Substitutions in a nanobody against a Myroides hydrolase

The starting design was a 117-residue nanobody, modelled against a mostly helical surface of an alpha/beta fold hydrolase from Myroides. Every structure and binding effect below, however plausible, was computed rather than measured. Numbering is sequential along each chain, not an antibody scheme.

Target: MIHKSLTYKNIALSYCEQGQGEPIIFLHGFLATANMWEYFTKHFSRTHQVFSVDLLGHGQSECLGYIHSMEDMADAVYAIVQENQLENLTIVGHSMGGYVALAFGELYPDIVNKIILVASTSAADSAERKANRDRSISIIKKNSATFIKMALSNLFTDENRINHHTEIDNAITQALQLPVQGVIAALEGMKERTDREVLLHFAPYTINMIFGEYDTVMPLENTLQQLQGTTIEHSIIKGGHMLHIDSKELLLQSLDTFINKKAE

Starting nanobody: QVQLVESGGGLVQSGDSLRLSCTASGRIFPFMAMGWYRQAPGKRRELVADIINEVILLYADSVKGRFTISRDNTKDTVYLQMNSLKPEDTAVYYCNASVIINGPTYWGKGTQVTVSS

Backbone model:
């Protein structure tokens, strides 16, 4: 895996590249980094040119401002796409990374071959979810470390916290290094995002979805409703929101199926 | 399925103290945030104090030094000790329990606190 940096609007954008072939871009979720994809990029780099991006204010990518909209993050990804002259993209987005992938697909449809959403949604936030983001911002301004520890711990069952404690501790340790500005800017961006369900019906590219059966952030019953009236293929795997930790091998199998399936 | 029941409100005079309690029926996990909000007539509901496990997350600036939040996880109960009450503290006080990242949120029905001059 090769670490790269690009200067974008006077800030650093960080990403990793590996392999050759058709391009795949992996986009992480809130409080994560490009590192969440390492197991998957190692596998797919054998047959594809794979990229994993640190989104604005995460990992080694710097903050652009005080709000990082999903469109702002998509434009930063597009700068990496142009730097590497990529076309015919497959984009894999987890949670917030899925919101960014859909924003990208709306802004730059001509270069997208496929979008795969992992534990994500095309819907905008409800009023309740927006209020919870405002509550989170208030807490982070006073005590960011406690917020991050509790936010990540809440994504796992009691059993999974025991079974995957090392991976969870590593994720928490990495998230604690994020700048407070980046955490807040992402929450503001997610809160203000537009509904993109229209893409599920009319996008000129393939969209696939992978859901966790007991995901508490993206409850399965609610997220399946967005598929009504669509032909979108999806899979449901046994796991929660952090499928790359609690169901890594099942997630790999689902991604492998969708990534290697030819468009018809 | 969590129900939150507040108690301890009432009518008091300026300078008095009150202690609010909120007890959950149903399962509350230590990692859920519990807190107190208040809403005065014609005002927005505002966050007063918030606590997760036994770690205090914040106090509103208007109550710092006067109010204390605490939590007893063995009783699924959160408390708000309100000292040096002012007429400005008059409001309906609501208990809240929430999973911080977009999980379920539960509200109590509220308890009235009225502070007379």
């Amino acid at each position: 895996m090769i670490h790269k940096s690009l200067t974008y609007k006077n800030i650093a954008l960080s990403y990793c590249e590996q392999g050759q072939g058709e391009p795949i871009i992996f986009l992480h979720g809130f409080l994560a980094t490009a590192n969440m994809w390492e197991y998957f990029t190692k596998h797919f780099s054998r047959t594809h040119q794979v990229f994993s991006v640190d989104l604005l204010g995460h990992g080694q990518s710097e903050c652009l401002g005080y709000i990082h909209s999903m469109e702002d993050m998509a434009d930063a990804v597009y700068a990496i796409v142009q730097e590497n002259q990529l076309e015919n993209l497959t984009i894999v987005g987890h949670s917030m990374g899925g919101y960014v992938a859909l924003a990208f697909g709306e802004l730059y449809p001509d270069i997208v071959n496929k979008i795969i959403l992992v534990a994500s949604t095309s819907a905008a936030d409800s009023a309740e979810r927006k209020a919870n983001r405002d509550r989170s911002i208030s807490i982070i301004k006073k005590n960011s470390a406690t917020f991050i520890k509790m936010a990540l711990s809440n994504l796992f069952t009691d059993e999974n916290r025991i079974n995957h404690h090392t991976e969870i501790d590593n994720a928490i340790t990495q998230a604690l290094q994020l700048p407070v500005q980046g955490v807040i800017a992402a929450l503001e961006g997610m809160k203000e995002r537009t509904d993109r369900e229209v893409l599920l019906h009319f996008a000129p590219y393939t969209i696939n979805m992978i859901f966790g059966e007991y995901d508490t952030v993206m409850p399965l019953e609610n997220t399946l409703q967005q598929l009504q009236g669509t032909t979108i293929e999806h899979s449901i795997i046994k796991g929660g929101h952090m499928l790359h930790i609690d169901s890594k091998e099942l997630l790999l199998q689902s991604l492998d199926t969708f990534i290697n399936k030819k468009a018809e | 399925q969590v129900q939150l029941v507040e108690s301890g409100g009432g009518l008091v005079q300026s300078g008095d103290s009150l202690r609010l309690s909120c007890t959950a029926s149903g399962r509350i996990f230590p990692f859920m945030a519990m807190g107190w909000y208040r809403q005065a007539p014609g005002k927005r509901r505002e966050l007063v104090a918030d606590i997760i496990n036994e770690v205090i997350l914040l106090y509103a600036d208007s109550v710092k030094g006067r109010f204390t939040i605490s939590r007893d996880n063995t009783k699924d109960t959160v408390y708000l000790q309100m000292n040096s009450l002012k007429p400005e503290d008059t409001a309906v006080y609501y208990c809240n329990a929430s999973v911080i990242i977009n999980g379920p949120t539960y509200w109590g029905k509220g308890t009235q606190v009225t502070v007379s001059s």

The nanobody's D50 formed a salt bridge with target R135, which also hydrogen-bonded to nanobody Y37 and N96. CDR2 lay against target K142 and M150, while CDR3 reached E128, R129, N132, F147, A151 and N154. This design was the first reference, the best so far, on which each mutant was built. Below, substituted residues are the nanobody's and their contact partners the target's.

The first mutant, D50N, changed the CDR2 aspartate paired with R135. This variant was predicted to bind less strongly. It could not be placed confidently on the target. Asparagine keeps the shape but loses the charge, so the salt bridge likely mattered.

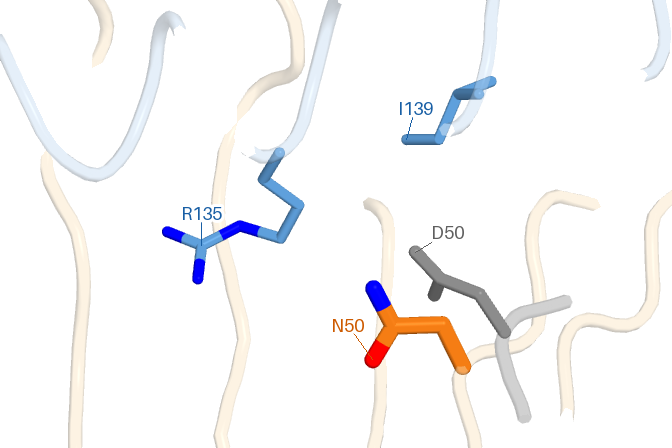
D50N near R135 and I139, with the old side chain gray, the new one orange and target residues blue. Each close-up shows one of several predicted models, with close polar atoms joined by dashes; the text counts only contacts that most of the models share.

F31L altered a CDR1 residue that grazed M150 and N154. Its predicted effect on binding, judged against the reference, was neutral. Leucine packed on both and made a backbone hydrogen bond to N154, so the aromatic ring seemed dispensable.

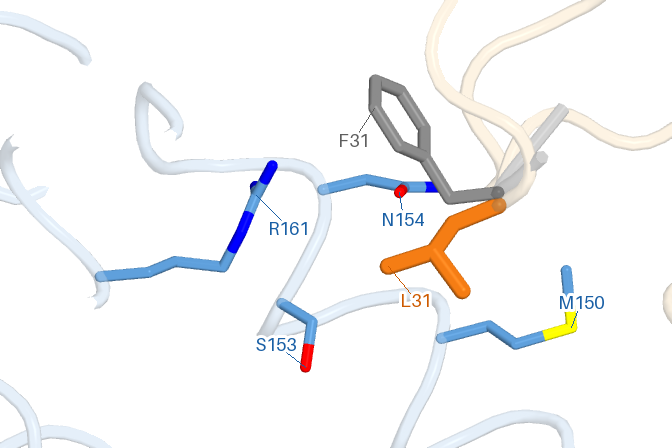
F31L beside target M150, S153, N154 and R161.

D50I/L57S/L58Y changed three CDR2 residues: D50 paired with R135, L57 brushed K142, and L58 rested on it. Scoring suggested poorer binding, and no reliable pose emerged. Losing the charge at 50 again could explain this, though the other substitutions may have contributed.

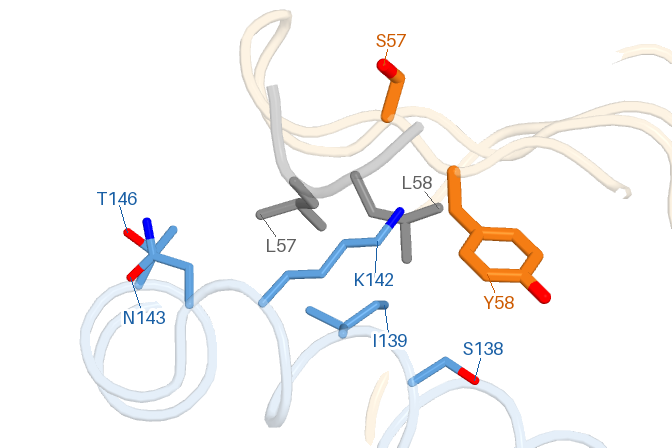
L58Y and L57S near target S138, I139 and K142.

In L57A/S98R/I101R, L57 had skimmed K142, while in CDR3 S98 had skimmed N132 and R135, and I101 had packed on A151. The model indicated impaired binding, with no dependable placement. Arginines may have been unwelcome beside positive R135 and nonpolar A151, but no single cause was isolated.

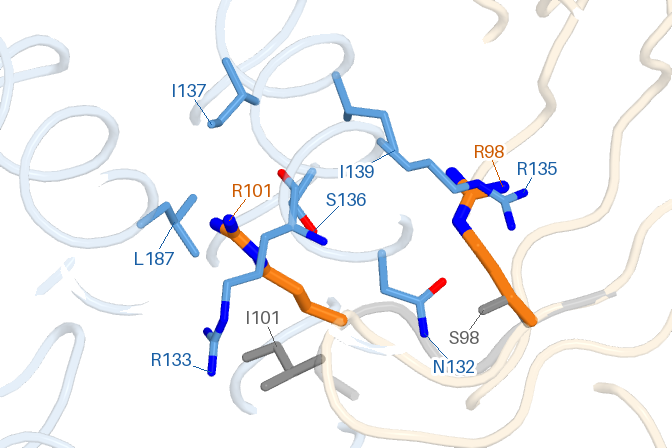
I101R and S98R, laid onto the earlier pose, near target N132, R135 and S136.

I52L/S98T/T105D replaced CDR2's I52, which lay on M150, along with S98 and CDR3's T105, which hydrogen-bonded to E128 and N132. This variant was predicted to bind more weakly, and its pose was uncertain. An aspartate facing negative E128 was one plausible liability.

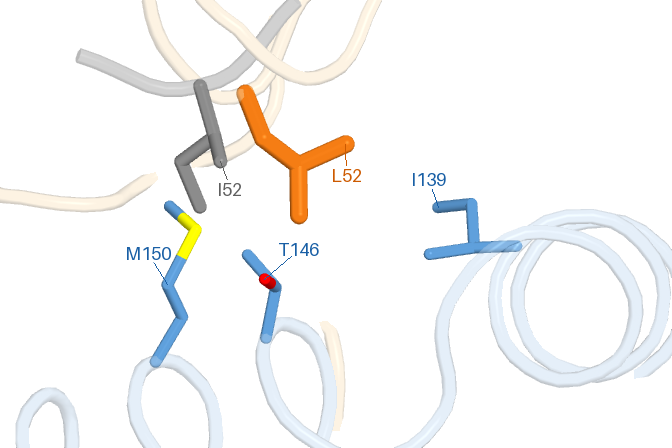
I52L among target I139, T146 and M150.

D50N/I100L/G103L changed the partner of R135 and two CDR3 residues: I100, against F147, and G103, just reaching N132 and T216. The predicted effect was a reduction in binding, without a trustworthy pose. D50N had done that alone, so little was learned about the other two.

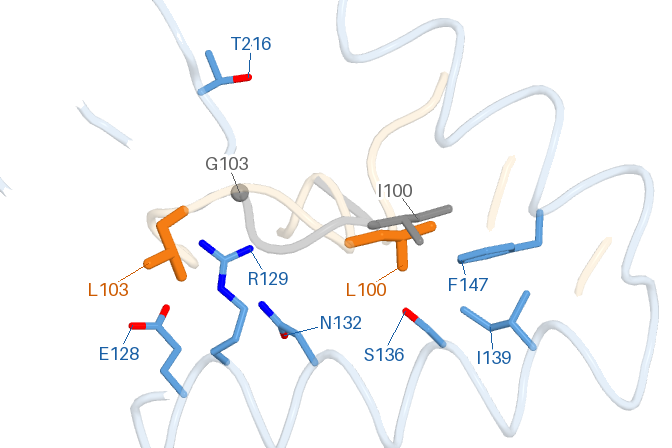
I100L and G103L near target N132, F147 and T216.

F31H returned to the phenylalanine at the edge of M150 and N154. Scoring suggested unchanged binding. Histidine packed on M150 and, like leucine, bonded to N154 through backbone, which may explain this position's tolerance.

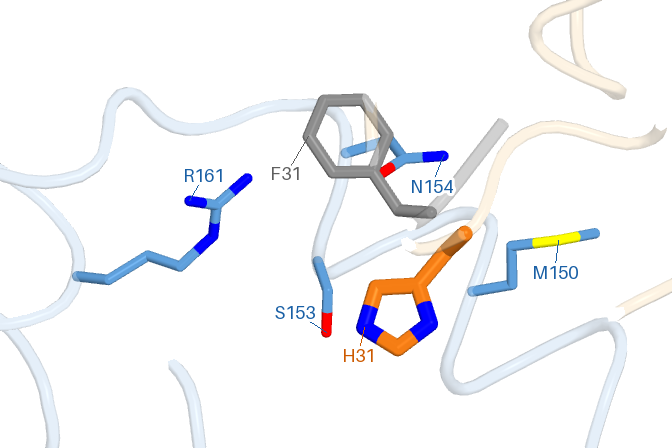
F31H beside target M150, S153, N154 and R161.

I100L/N102S/G103R reworked CDR3, where I100 touched F147, N102 packed and hydrogen-bonded against R129, and G103 grazed N132 and T216. Model output pointed to improved binding, making this the reference. L100 nestled among R135, I139, F147 and M150, and S102 met T216 and V217. R103 lay on P219 and bonded backbone to backbone with T216. Fuller nonpolar packing and a hold on this target loop probably helped, though the credit could not be divided.

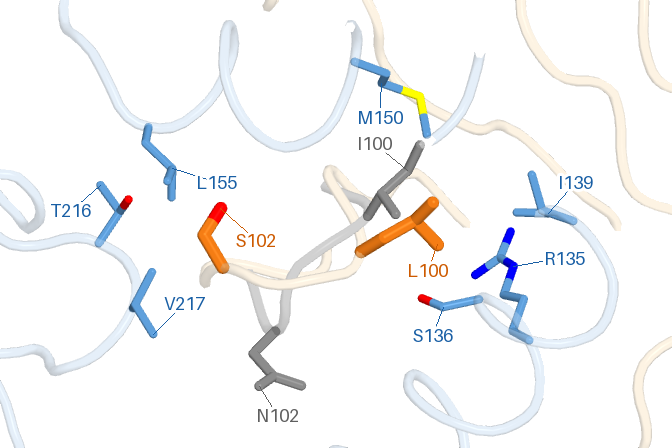
I100L and N102S with target I139, M150, T216 and V217.

T105N exchanged the threonine that hydrogen-bonded to E128 and N132. The variant was expected to bind about as strongly as the reference and was not kept. Asparagine preserved both bonds, apparently an even trade of neutral polar groups despite some added contacts.

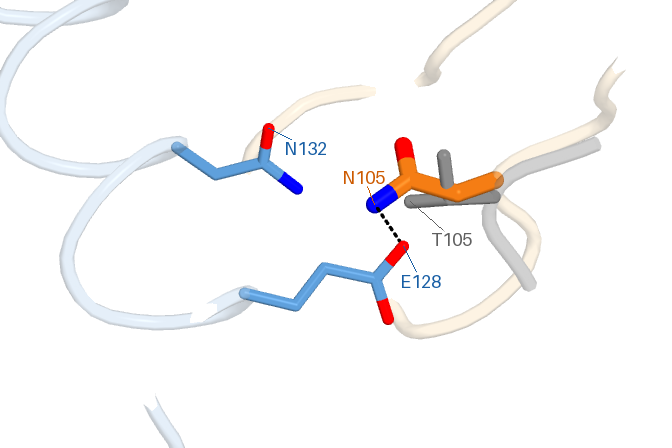
T105N facing target E128 and N132.

A33L enlarged a CDR1 alanine that scarcely reached R135 and M150. The predicted effect on binding was an improvement, and the mutant became the reference. Leucine packed on R135 and I139, probably filling space that alanine had left empty.

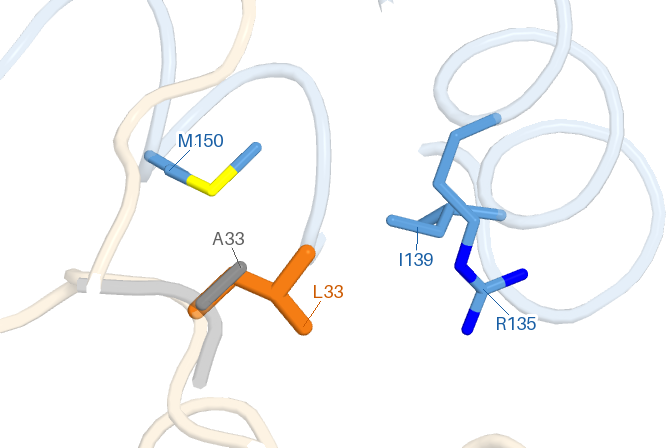
A33L beside target R135, I139 and M150.

T105N was then made in this new background, where T105 only brushed E128. Scoring suggested better binding, and it was carried forward. Asparagine made equally faint contact, so the contacts did not explain the gain.

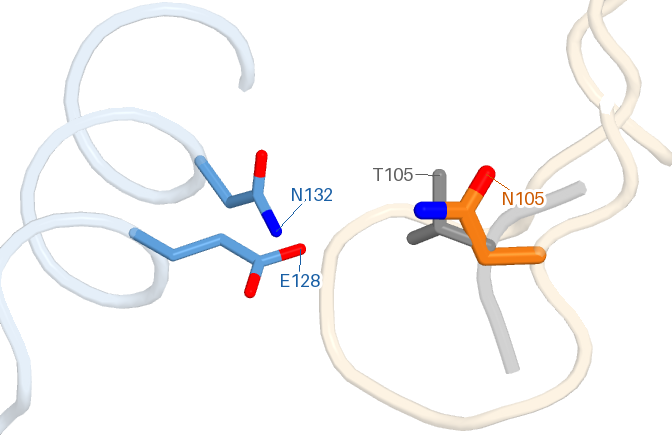
T105N near target E128 and N132.

V99P replaced a CDR3 valine resting on N154. The model predicted severely impaired binding. Proline made a backbone hydrogen bond to N154, but neighbouring L100 lost its packing on N132 and R135. The rigid ring may have bent the loop unfavourably in this background.

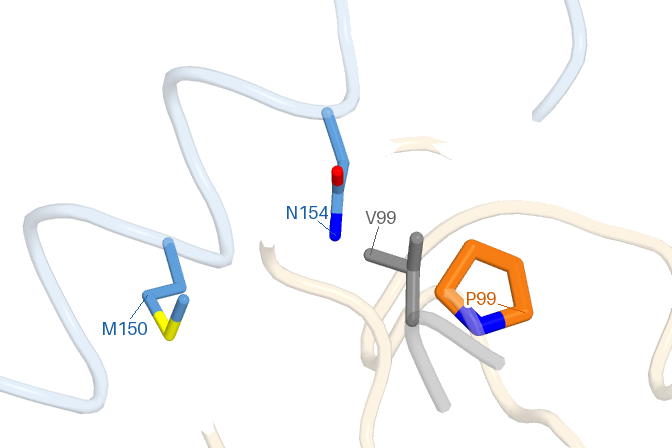
V99P beside target M150 and N154.

I101L moved the branch point of a side chain packed on F147 and A151. This variant was predicted to bind far less strongly. Leucine lay on target F30, A151 and L155 instead, while L100 lost a backbone bond to N132 and R103 a salt bridge with E221. The cost here may have come from unsettling the surrounding loop.

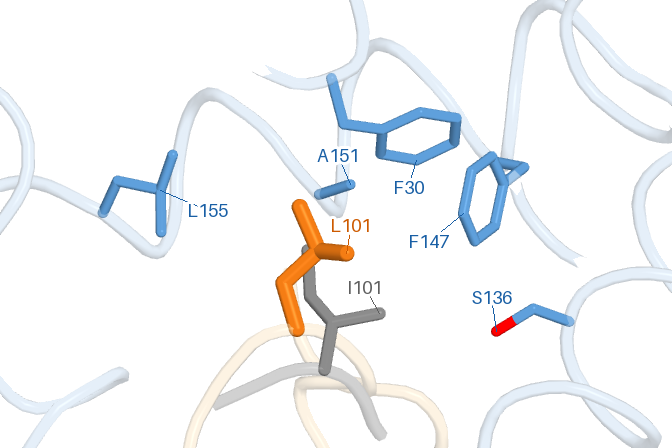
I101L among target F30, F147, A151 and L155.

I28N changed a CDR1 residue with no steady hold on the target. Judged against the reference, predicted binding fell. Asparagine made no lasting contact either, leaving the loss unexplained by the interface.

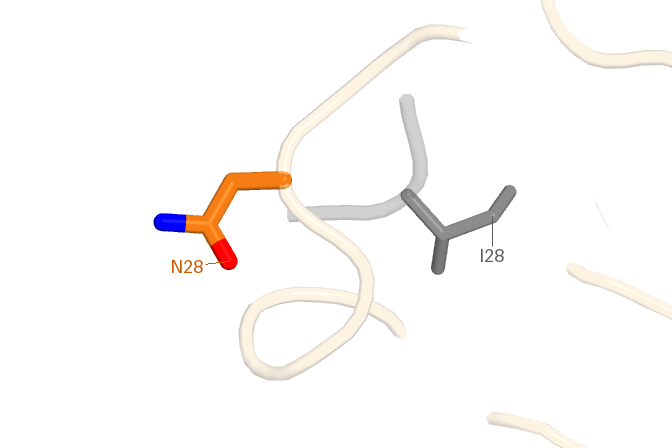
I28N, with the old binder laid onto the new pose and no target residue close enough to draw.

L100Y replaced the leucine that packed on N132, R135 and M150 and made a backbone bond to N132. Scoring suggested much poorer binding, and no convincing pose was found. Tyrosine was probably too bulky or polar for a site that accepted isoleucine and leucine.

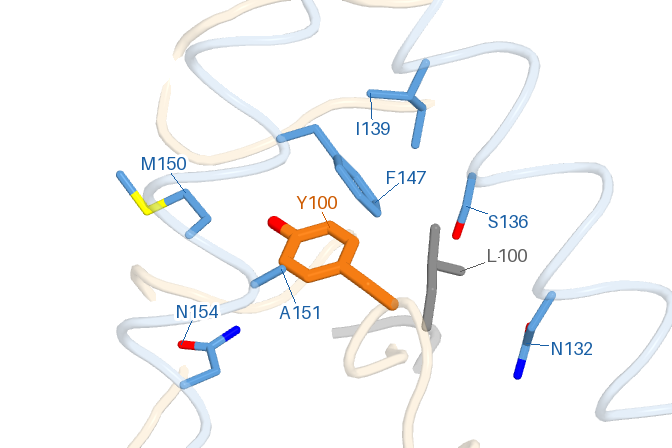
L100Y surrounded by target N132, I139, F147 and M150.

L57T/V99P/I101L combined changes to L57, which touched I139 and made a backbone bond to K142, V99 on N154, and I101 on F147 and A151. Model output indicated improved binding, and this became the reference. The pose shifted. T57 kept the K142 bond, P99 bonded through backbone to N154, and L101 packed on target F30 and A151 with a backbone bond to R129. The nanobody's F31 gained packing on S153, N154 and R161. Two substitutions that had each been very costly alone were now accommodated, perhaps by the new pose. L57T was never tested singly, so its share was unknown.

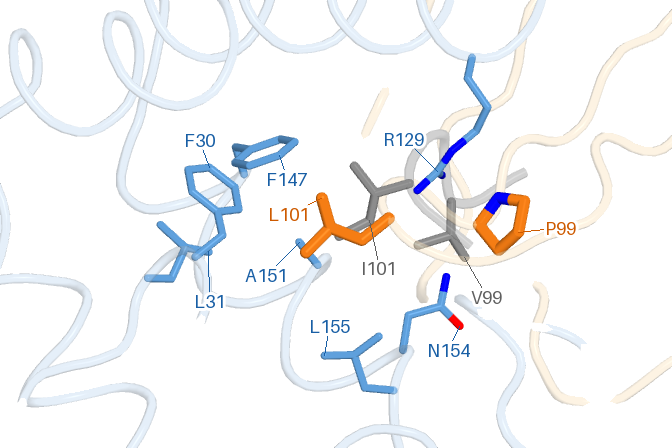
I101L and V99P near target F30, R129, A151 and N154.

L58V shortened a CDR2 side chain lying on S138, I139 and K142. The variant was predicted to bind more strongly and was kept. Valine retained S138 and K142, and framework L47 gained packing on R135. The smaller residue may have let this face settle closer.

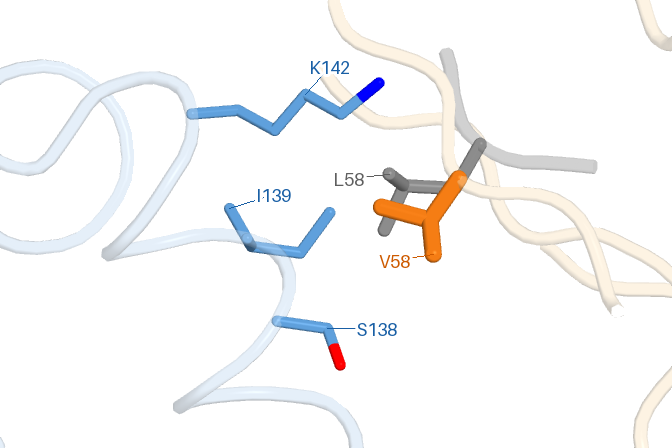
L58V beside target S138, I139 and K142.

That mutant was the best overall, with a confidently modelled interface and far better predicted binding than the start. It carried A33L/L57T/L58V/V99P/I100L/I101L/N102S/G103R/T105N.

Final nanobody: QVQLVESGGGLVQSGDSLRLSCTASGRIFPFMLMGWYRQAPGKRRELVADIINEVITVYADSVKGRFTISRDNTKDTVYLQMNSLKPEDTAVYYCNASPLLSRPNYWGKGTQVTVSS

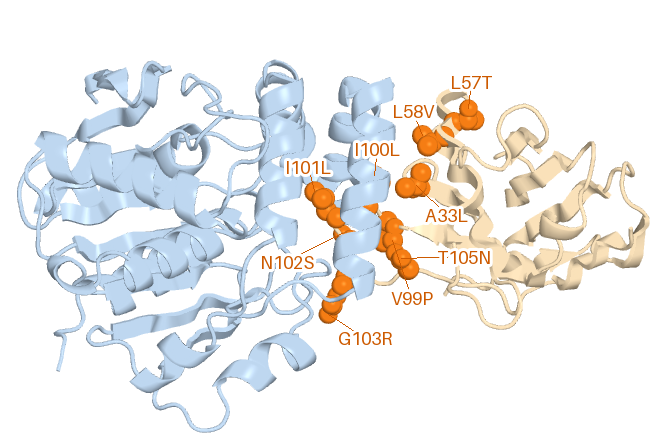
The final complex, with the target pale blue, the nanobody pale orange and side chains differing from the start as orange spheres.

The predictions favored a binder built around target R135, with aspartate at 50 for the salt bridge, Y37 and N96 for hydrogen bonds, and leucine at 33 packing against it and I139. The nonpolar patch of target F147, M150 and A151 suited aliphatic side chains, supplied by I52, L100 and L101. Valine at 58 suited target S138 and K142. Nanobody S102 and R103 held the target loop around T216, and neutral, polar N105 faced E128 and N132. Position 31 accepted phenylalanine, leucine or histidine.

The predictions disfavored removing the charge at 50, tyrosine at 100 and asparagine at 28. Arginines at 98 and 101 and aspartate at 105 were suspect, though seen only in combinations. Proline at 99 and leucine at 101 were favored only together and alongside threonine at 57, so neither should be borrowed alone.